Mutating a nanobody against a Barstar family protein

The target, a bacterial Barstar family protein: MFALRVKIDLDQIKDWEAFHEVFFEVMGFPGFYGRNMNAWIDCMSYIDDPEAKMSKVVVKPGDILELELEGAEKFCEQSSEILKELVLCSGFVNERFISAGSETRISLIPT

The starting nanobody, numbered sequentially along its chain: EVQLVESGGGVVQPGGSLRLSCAASGSTISDSILAWYRQAPGKQRELVALIFSEGLPVSADSVKGRFTISRVNAKDTVYLQMNSLRPEDTALYYCYMFLSYSSDGGQYWGQGTLVTVSS

Predicted structure:
Amino acid sequence: MFALRVKIDLDQIKDWEAFHEVFFEVMGFPGFYGRNMNAWIDCMSYIDDPEAKMSKVVVKPGDILELELEGAEKFCEQSSEILKELVLCSGFVNERFISAGSETRISLIPT
Amino acid sequence: EVQLVESGGGVVQPGGSLRLSCAASGSTISDSILAWYRQAPGKQRELVALIFSEGLPVSADSVKGRFTISRVNAKDTVYLQMNSLRPEDTALYYCYMFLSYSSDGGQYWGQGTLVTVSS
Repeated sequence: MFALRVKIDLDQIKDWEAFHEVFFEVMGFPGFYGRNMNAWIDCMSYIDDPEAKMSKVVVKPGDILELELEGAEKFCEQSSEILKELVLCSGFVNERFISAGSETRISLIPT
Repeated sequence: EVQLVESGGGVVQPGGSLRLSCAASGSTISDSILAWYRQAPGKQRELVALIFSEGLPVSADSVKGRFTISRVNAKDTVYLQMNSLRPEDTALYYCYMFLSYSSDGGQYWGQGTLVTVSS
């Protein structure tokens, strides 16, 4: 089991539009990315399947993608609703991996 | 199998306090994100408070200054201290765990504990 760490600069995320732009750029989501949380879940659910081309950041099946949330304390104070949705939707992504019999997971690391 | 069991709910007068507990079994909580959600009748489930594995807490605006989430990893337990309770805090309170680093990784929900705030 290996982990790939990807840095998410929460200081850049002031609203939902910025959330989706940051993830679009950092993860390399496709140009048709719908910029909503259902689209986010869909793209993140394929991080262990490079042939799906839903993310340029890929891991091998069974590996962990660690999302390093830089600036989390300040973000918790200022944008708690976005953080709450990120956690919940990360859980939905991991449930999709479980349902598919995959050991791939995403993890959220505040820094 | 991972299970979450809540306790500590009850009936309390406005201005009162309650402490909710959630005990995890079948896994440790040390690498998990833990949270309390609540659902009032006829309303959608909403996040009340969340705590990261490193101990960073987050609270919903509606409960800031009144509710405190905490974790004791050695006991595999998360707590919600609820002070200055109001009638609008009446809801079924659910424990939530987000776990990534074990073969049992995923998200888990408890069955809920009822909190009623009425005079």

Every structure and outcome here is a computed prediction, untested by experiment.

We begin in the binder's CDR2. What happens with L to V at position 50 and F to I at position 52?

Prediction: The variant ranks far lower than the starting design, our baseline. There, L50 rests on target V87, and F52 on target L83 and P110. With the smaller side chains, no reliable complex emerges. They may underfill this hydrophobic patch, though either could be responsible.

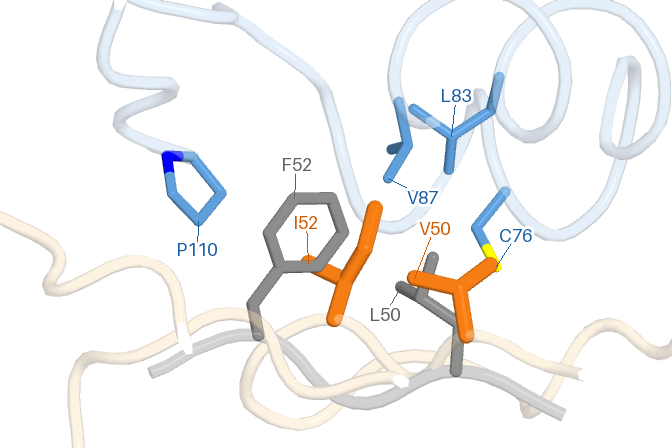
Positions 50 (L to V) and 52 (F to I) with target L83, V87 and P110, showing old side chains in gray, new ones in orange and the target in blue. Throughout, dashed lines are the polar contacts of just the one model drawn; the text follows the consensus of the predictions, so the two can differ.

In CDR3, what about F to Q at position 98, S to F at 100 and G to P at 105?

Prediction: A much weaker binder is expected. Baseline F98 lies against target S90, G91 and N94, S100 hydrogen-bonds to the backbone of target I106, and G105 only grazes the target. The variant's placement is uncertain. Losing the serine hydroxyl or stiffening the loop with proline might contribute.

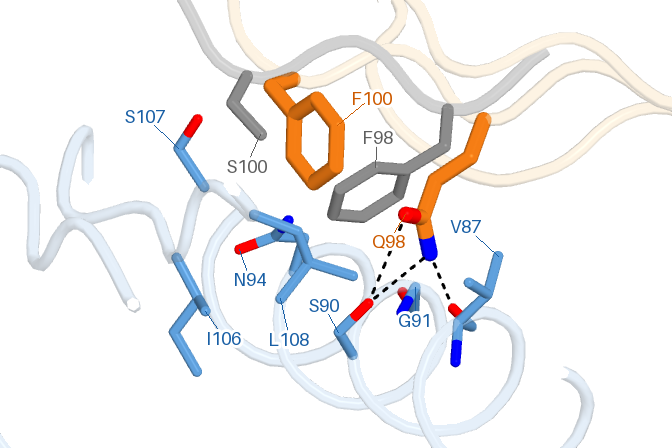
F to Q at 98 and S to F at 100, with target S90, G91, N94 and I106.

How does F to P at position 52 fare alone?

Prediction: It ranks far lower. The ring that covered target L83 and P110 is gone, and the binder finds no convincing position. Proline probably costs hydrophobic contact and may also distort CDR2.

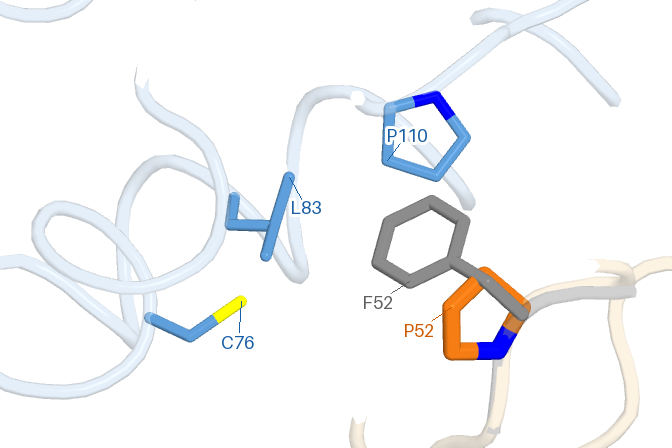
F to P at 52, overlaid on the earlier pose, with target C76, L83 and P110.

Suppose we combine F to D at position 98 with S to F at 100?

Prediction: The pair is expected to bind far more weakly, and the complex cannot be modelled with confidence. Aspartate brings a charge to where F98 met the target helix around G91, while phenylalanine cannot make S100's hydrogen bond to target I106. Either might be costly.

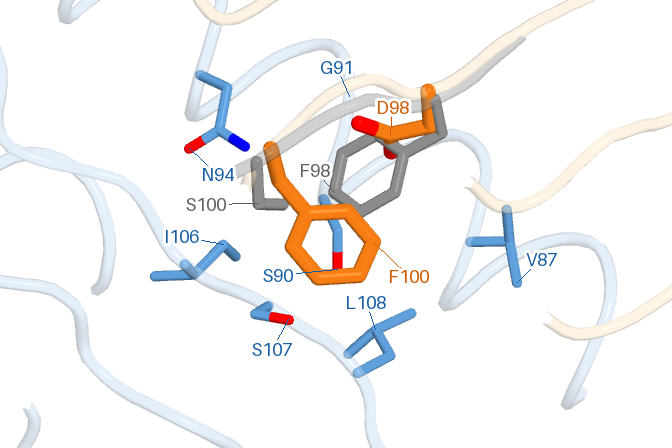
F to D at 98 and S to F at 100, overlaid on the earlier pose, with target S90, G91, I106 and S107.

What follows from Y to S at position 96, at the base of CDR3?

Prediction: The ranking falls steeply, and the binding arrangement becomes uncertain. Y96 only brushes target V87, L88 and G91, so its contacts hardly explain this. The ring may help support the binder's own loop.

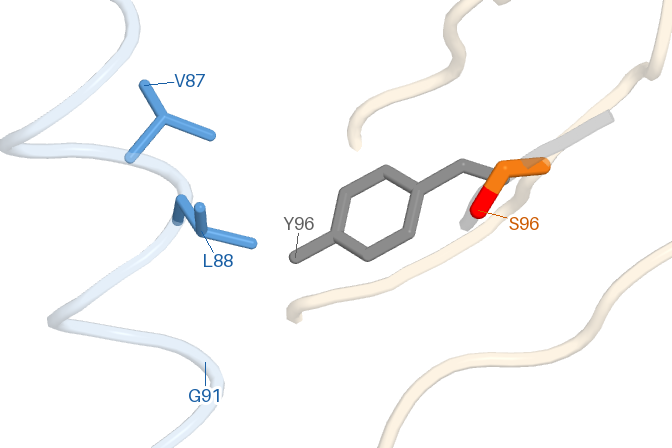
Y to S at 96, with target V87, L88 and G91.

Now take E to Q at position 54 in CDR2, with S to R at 103 and Q to N at 107 in CDR3. Where does that land?

Prediction: It ranks higher and becomes the baseline. Q54 keeps the contact with target P110. Where serine grazed target R105, R103 hydrogen-bonds to it through the backbone and lies against target E103. Q107 touched target G91, F92 and E95; the shorter N107 stays on G91, hydrogen-bonds to the backbone of target L88, and bonds to E95 through its own backbone.

Elsewhere, binder Y37 settles on target K84 and binder Y96 on target V87 and L88, while binder L56 leaves target C76 and binder S100 loses its bond to target I106. A closer fit to the helix is plausible, but no single mutation can take the credit.

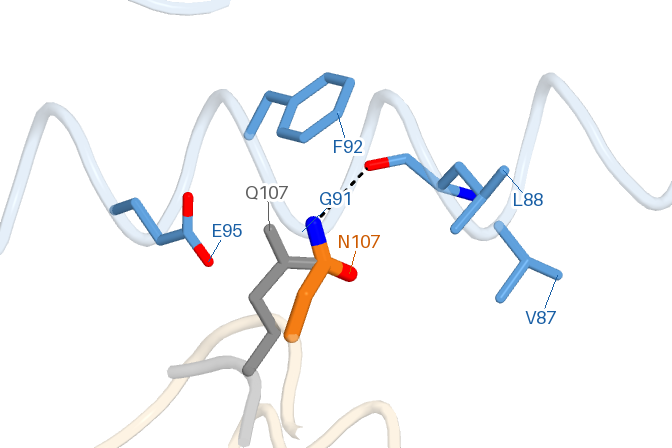
Q to N at 107, with target L88, G91, F92 and E95.

What do F to H at position 98, L to N at 99 and N to K at 107 do together?

Prediction: They give what is expected to be a much weaker binder, with no dependable placement. Baseline F98 contacts target V87, S90, G91 and L108, and L99 skims target N94. Lysine may be too long to reproduce N107's bond to target L88, though the three effects cannot be separated.

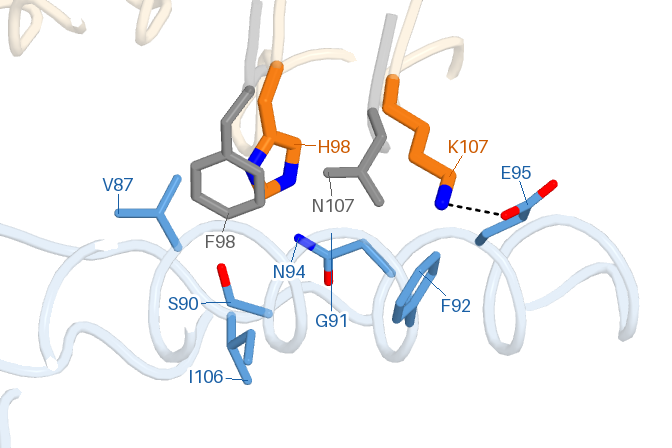
F to H at 98 and N to K at 107, with target V87, S90, G91 and E95.

And R to W at position 103 with N to Y at 107?

Prediction: This ranks far below the baseline. W103 keeps the backbone bond to target R105 but loses target E103. Y107 lies on target G91, F92 and E95 without asparagine's hydrogen bonds. Binder F98 also leaves target V87, and binder S102 loses its bond to target R105. Aromatic bulk appears to be a poor substitute for these polar contacts.

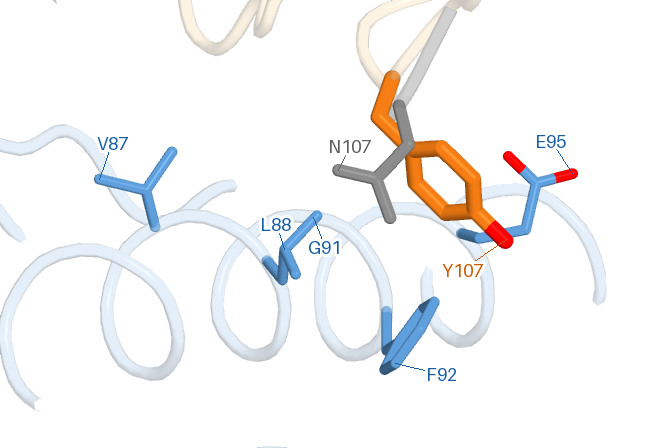
N to Y at 107, with target L88, G91, F92 and E95.

Consider F to Y at position 52, G to L at 106 and N to Q at 107. What would you expect?

Prediction: Much weaker binding is expected, and the docking is unresolved. Tyrosine adds a hydroxyl where F52 meets target C76, L83 and P110. Leucine adds bulk where G106 skirts target G91, N94 and E95. Glutamine at 107 was compatible with the starting complex, so the other two are likelier causes of the uncertain docking.

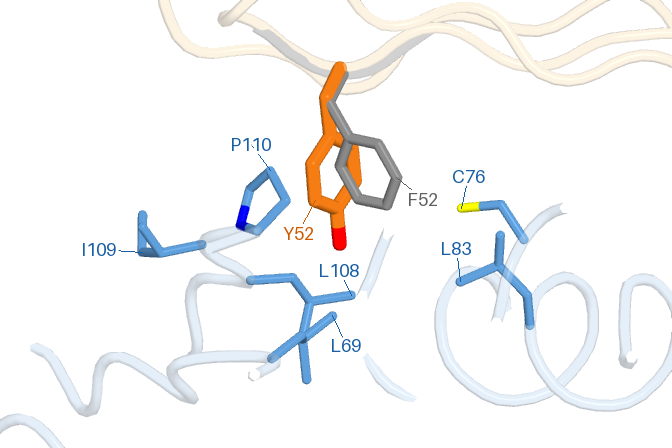
F to Y at 52, overlaid on the earlier pose, with target L69, C76, L83 and P110.

How about L to E at position 50, Y to Q at 101 and D to N at 104?

Prediction: The design ranks much lower, with no trustworthy complex. Baseline Y101 rests on target I64 and hydrogen-bonds to target E66 and S107, while D104 has little contact. Losing that ring could hurt, as could replacing L50 with a charge near hydrophobic target L83 and V87.

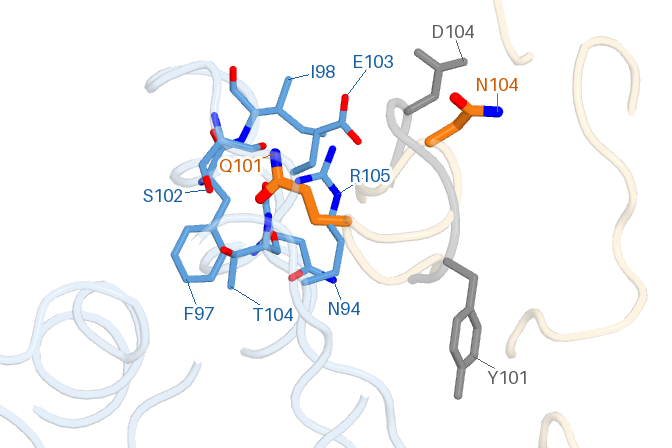
Y to Q at 101 and D to N at 104, overlaid on the earlier pose, with target N94, I98 and R105.

What comes of F to L at position 98 and R to Y at 103?

Prediction: The result is expected to be a far weaker binder. L98 only grazes the helix that F98 lay against, and Y103 keeps none of arginine's steady contacts. Binder S102 and N107 lose their bonds to target R105 and L88, respectively. Binder F52 gains target L69 and binder S100 regains its bond to target I106, apparently too little to compensate.

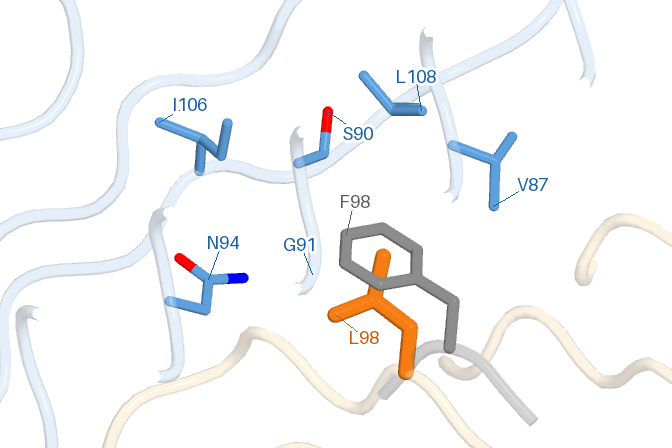
F to L at 98, with target V87, S90, G91 and L108.

What does S to G at position 102 do by itself?

Prediction: It ranks lower. Serine and glycine both hydrogen-bond to target R105 through the backbone, so the contacts do not explain the drop.

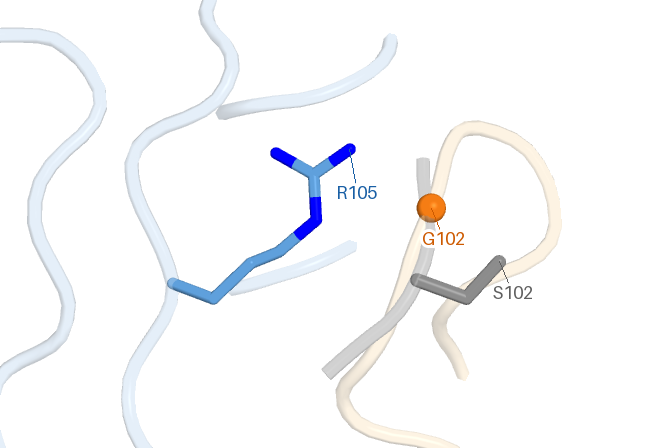
S to G at 102, with target R105.

Where do F to N at position 98 and L to S at 99 take us?

Prediction: This variant is expected to be a stronger binder, and it becomes the baseline. N98 gives up the ring's contacts with target G91 and L108, but stays against target V87 and hydrogen-bonds to its backbone and to target S90. S99, like leucine, only skims target N94. A short, neutral amide seems to suit this helix, although serine's share of the gain is unknown.

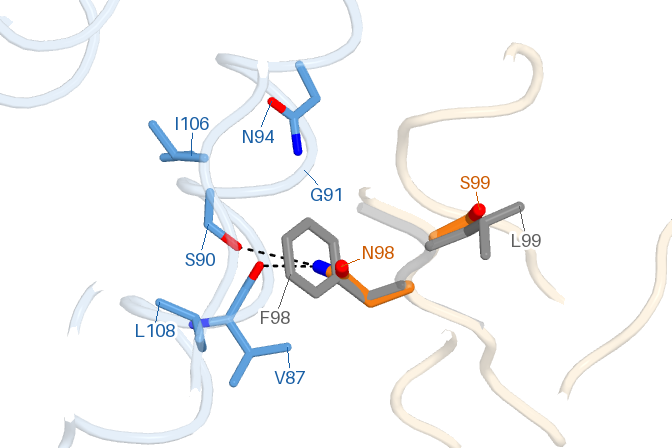
F to N at 98 and L to S at 99, with target V87, S90 and N94.

What if we make P to H at position 57, in CDR2, and Y to W at 96?

Prediction: The ranking drops sharply. P57 brushed target E73, and histidine makes no lasting contact. W96 keeps target V87 but loses target L88, as binder W109 also does, and binder N98 loses its hydrogen bonds. The larger ring may push CDR3 out of place, though position 57 could matter too.

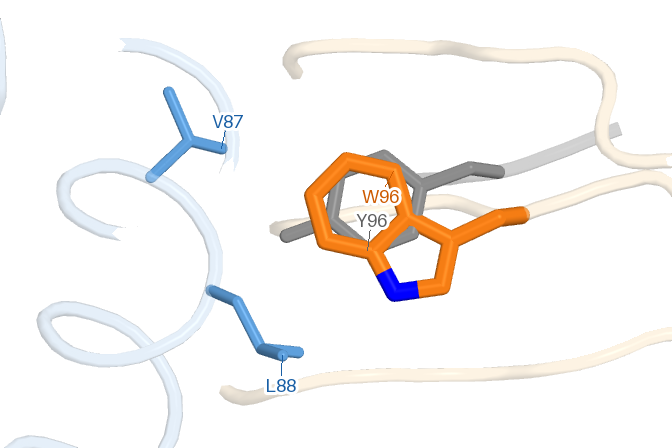
Y to W at 96, with target V87 and L88.

Take I to L at position 33, in CDR1, and N to D at 98. What happens?

Prediction: Far weaker binding is expected, and no clear binding mode appears. Aspartate has asparagine's shape but normally cannot donate a hydrogen bond to a backbone carbonyl such as target V87's. Leucine may also fit target L108 less well than I33 did.

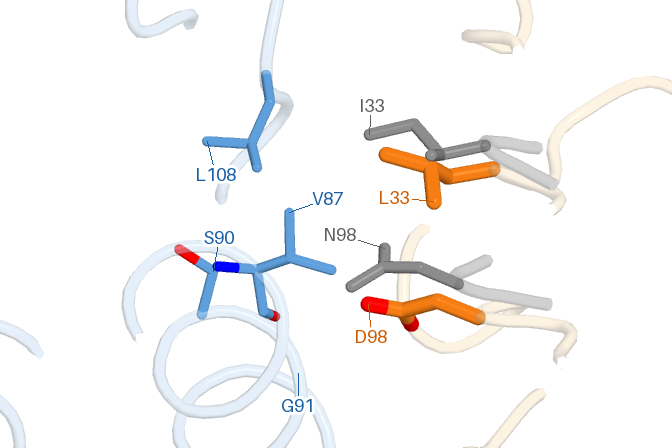
I to L at 33 and N to D at 98, with target V87, S90 and L108.

What is the effect of G to M at position 105?

Prediction: It ranks far lower. Glycine skirted target N94, E95 and I98, whereas methionine lies against target R105, and binder F52 gains target L83. However, binder Y96 and N107 no longer rest on target L88, and framework K64 loses its salt bridge to target E77. The loop may need glycine's small size or flexibility here.

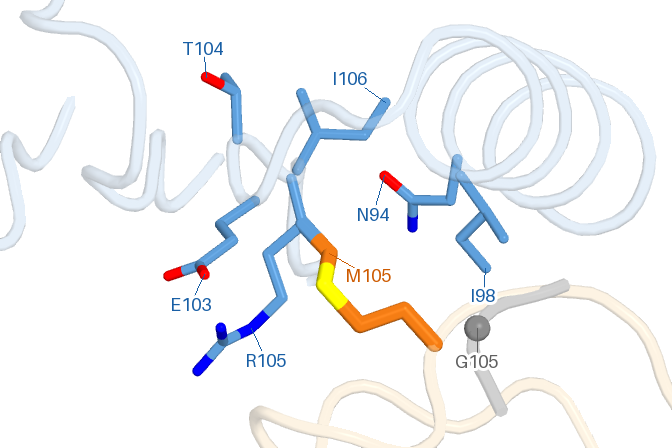
G to M at 105, with target N94, I98 and R105.

On the present baseline, how does S to G at position 102 fare?

Prediction: It ranks higher and is carried forward. Here S102 only grazes target R105, and glycine restores the backbone hydrogen bond. The same mutation ranked lower before N98 and S99 arrived, so its value seems to depend on the surrounding loop.

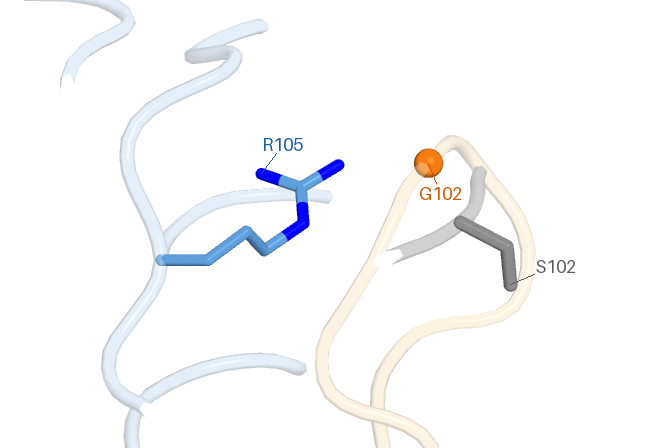
S to G at 102, with target R105.

That design is the best overall. It carries Q54, N98, S99, G102, R103 and N107, ranks far above the start, and has a confidently predicted interface.

Its sequence: EVQLVESGGGVVQPGGSLRLSCAASGSTISDSILAWYRQAPGKQRELVALIFSQGLPVSADSVKGRFTISRVNAKDTVYLQMNSLRPEDTALYYCYMNSSYGRDGGNYWGQGTLVTVSS

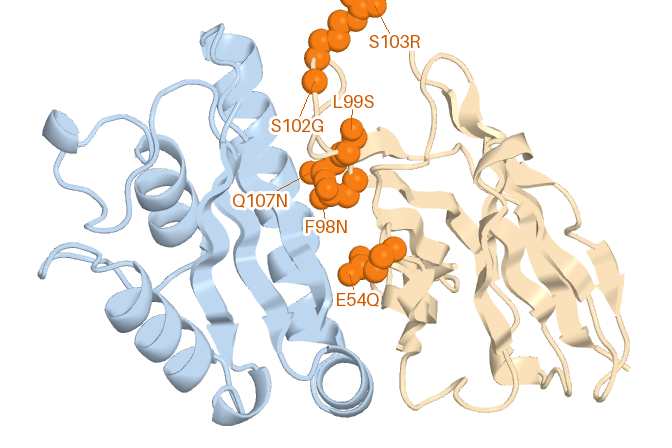
The final complex, with the target pale blue, the binder pale orange and side chains that differ from the start as orange spheres.

So what does this target want? The predictions favor hydrophobic cover from binder I33 on target L108, L50 and Y96 on target V87, and F52 on target L69, A72 and P110. Along the target helix from V87 to E95, they favor short, neutral amides at binder positions 98 and 107 that can hydrogen-bond to its backbone.

On the target's strands, they favor binder S100 and Y101 bonding to target S107, and, alongside N98 and S99, a glycine at 102 whose backbone reaches target R105. From the framework, Y37 rests on target K84 and K64 pairs with target E77.

The clearest things to avoid are proline at binder position 52, serine at 96 and methionine at 105, each unfavorable alone. Aspartate at 98, phenylalanine at 100, aromatics at 103 and larger side chains at 107 also accompany lower rankings, but only in combinations, so their individual costs remain uncertain.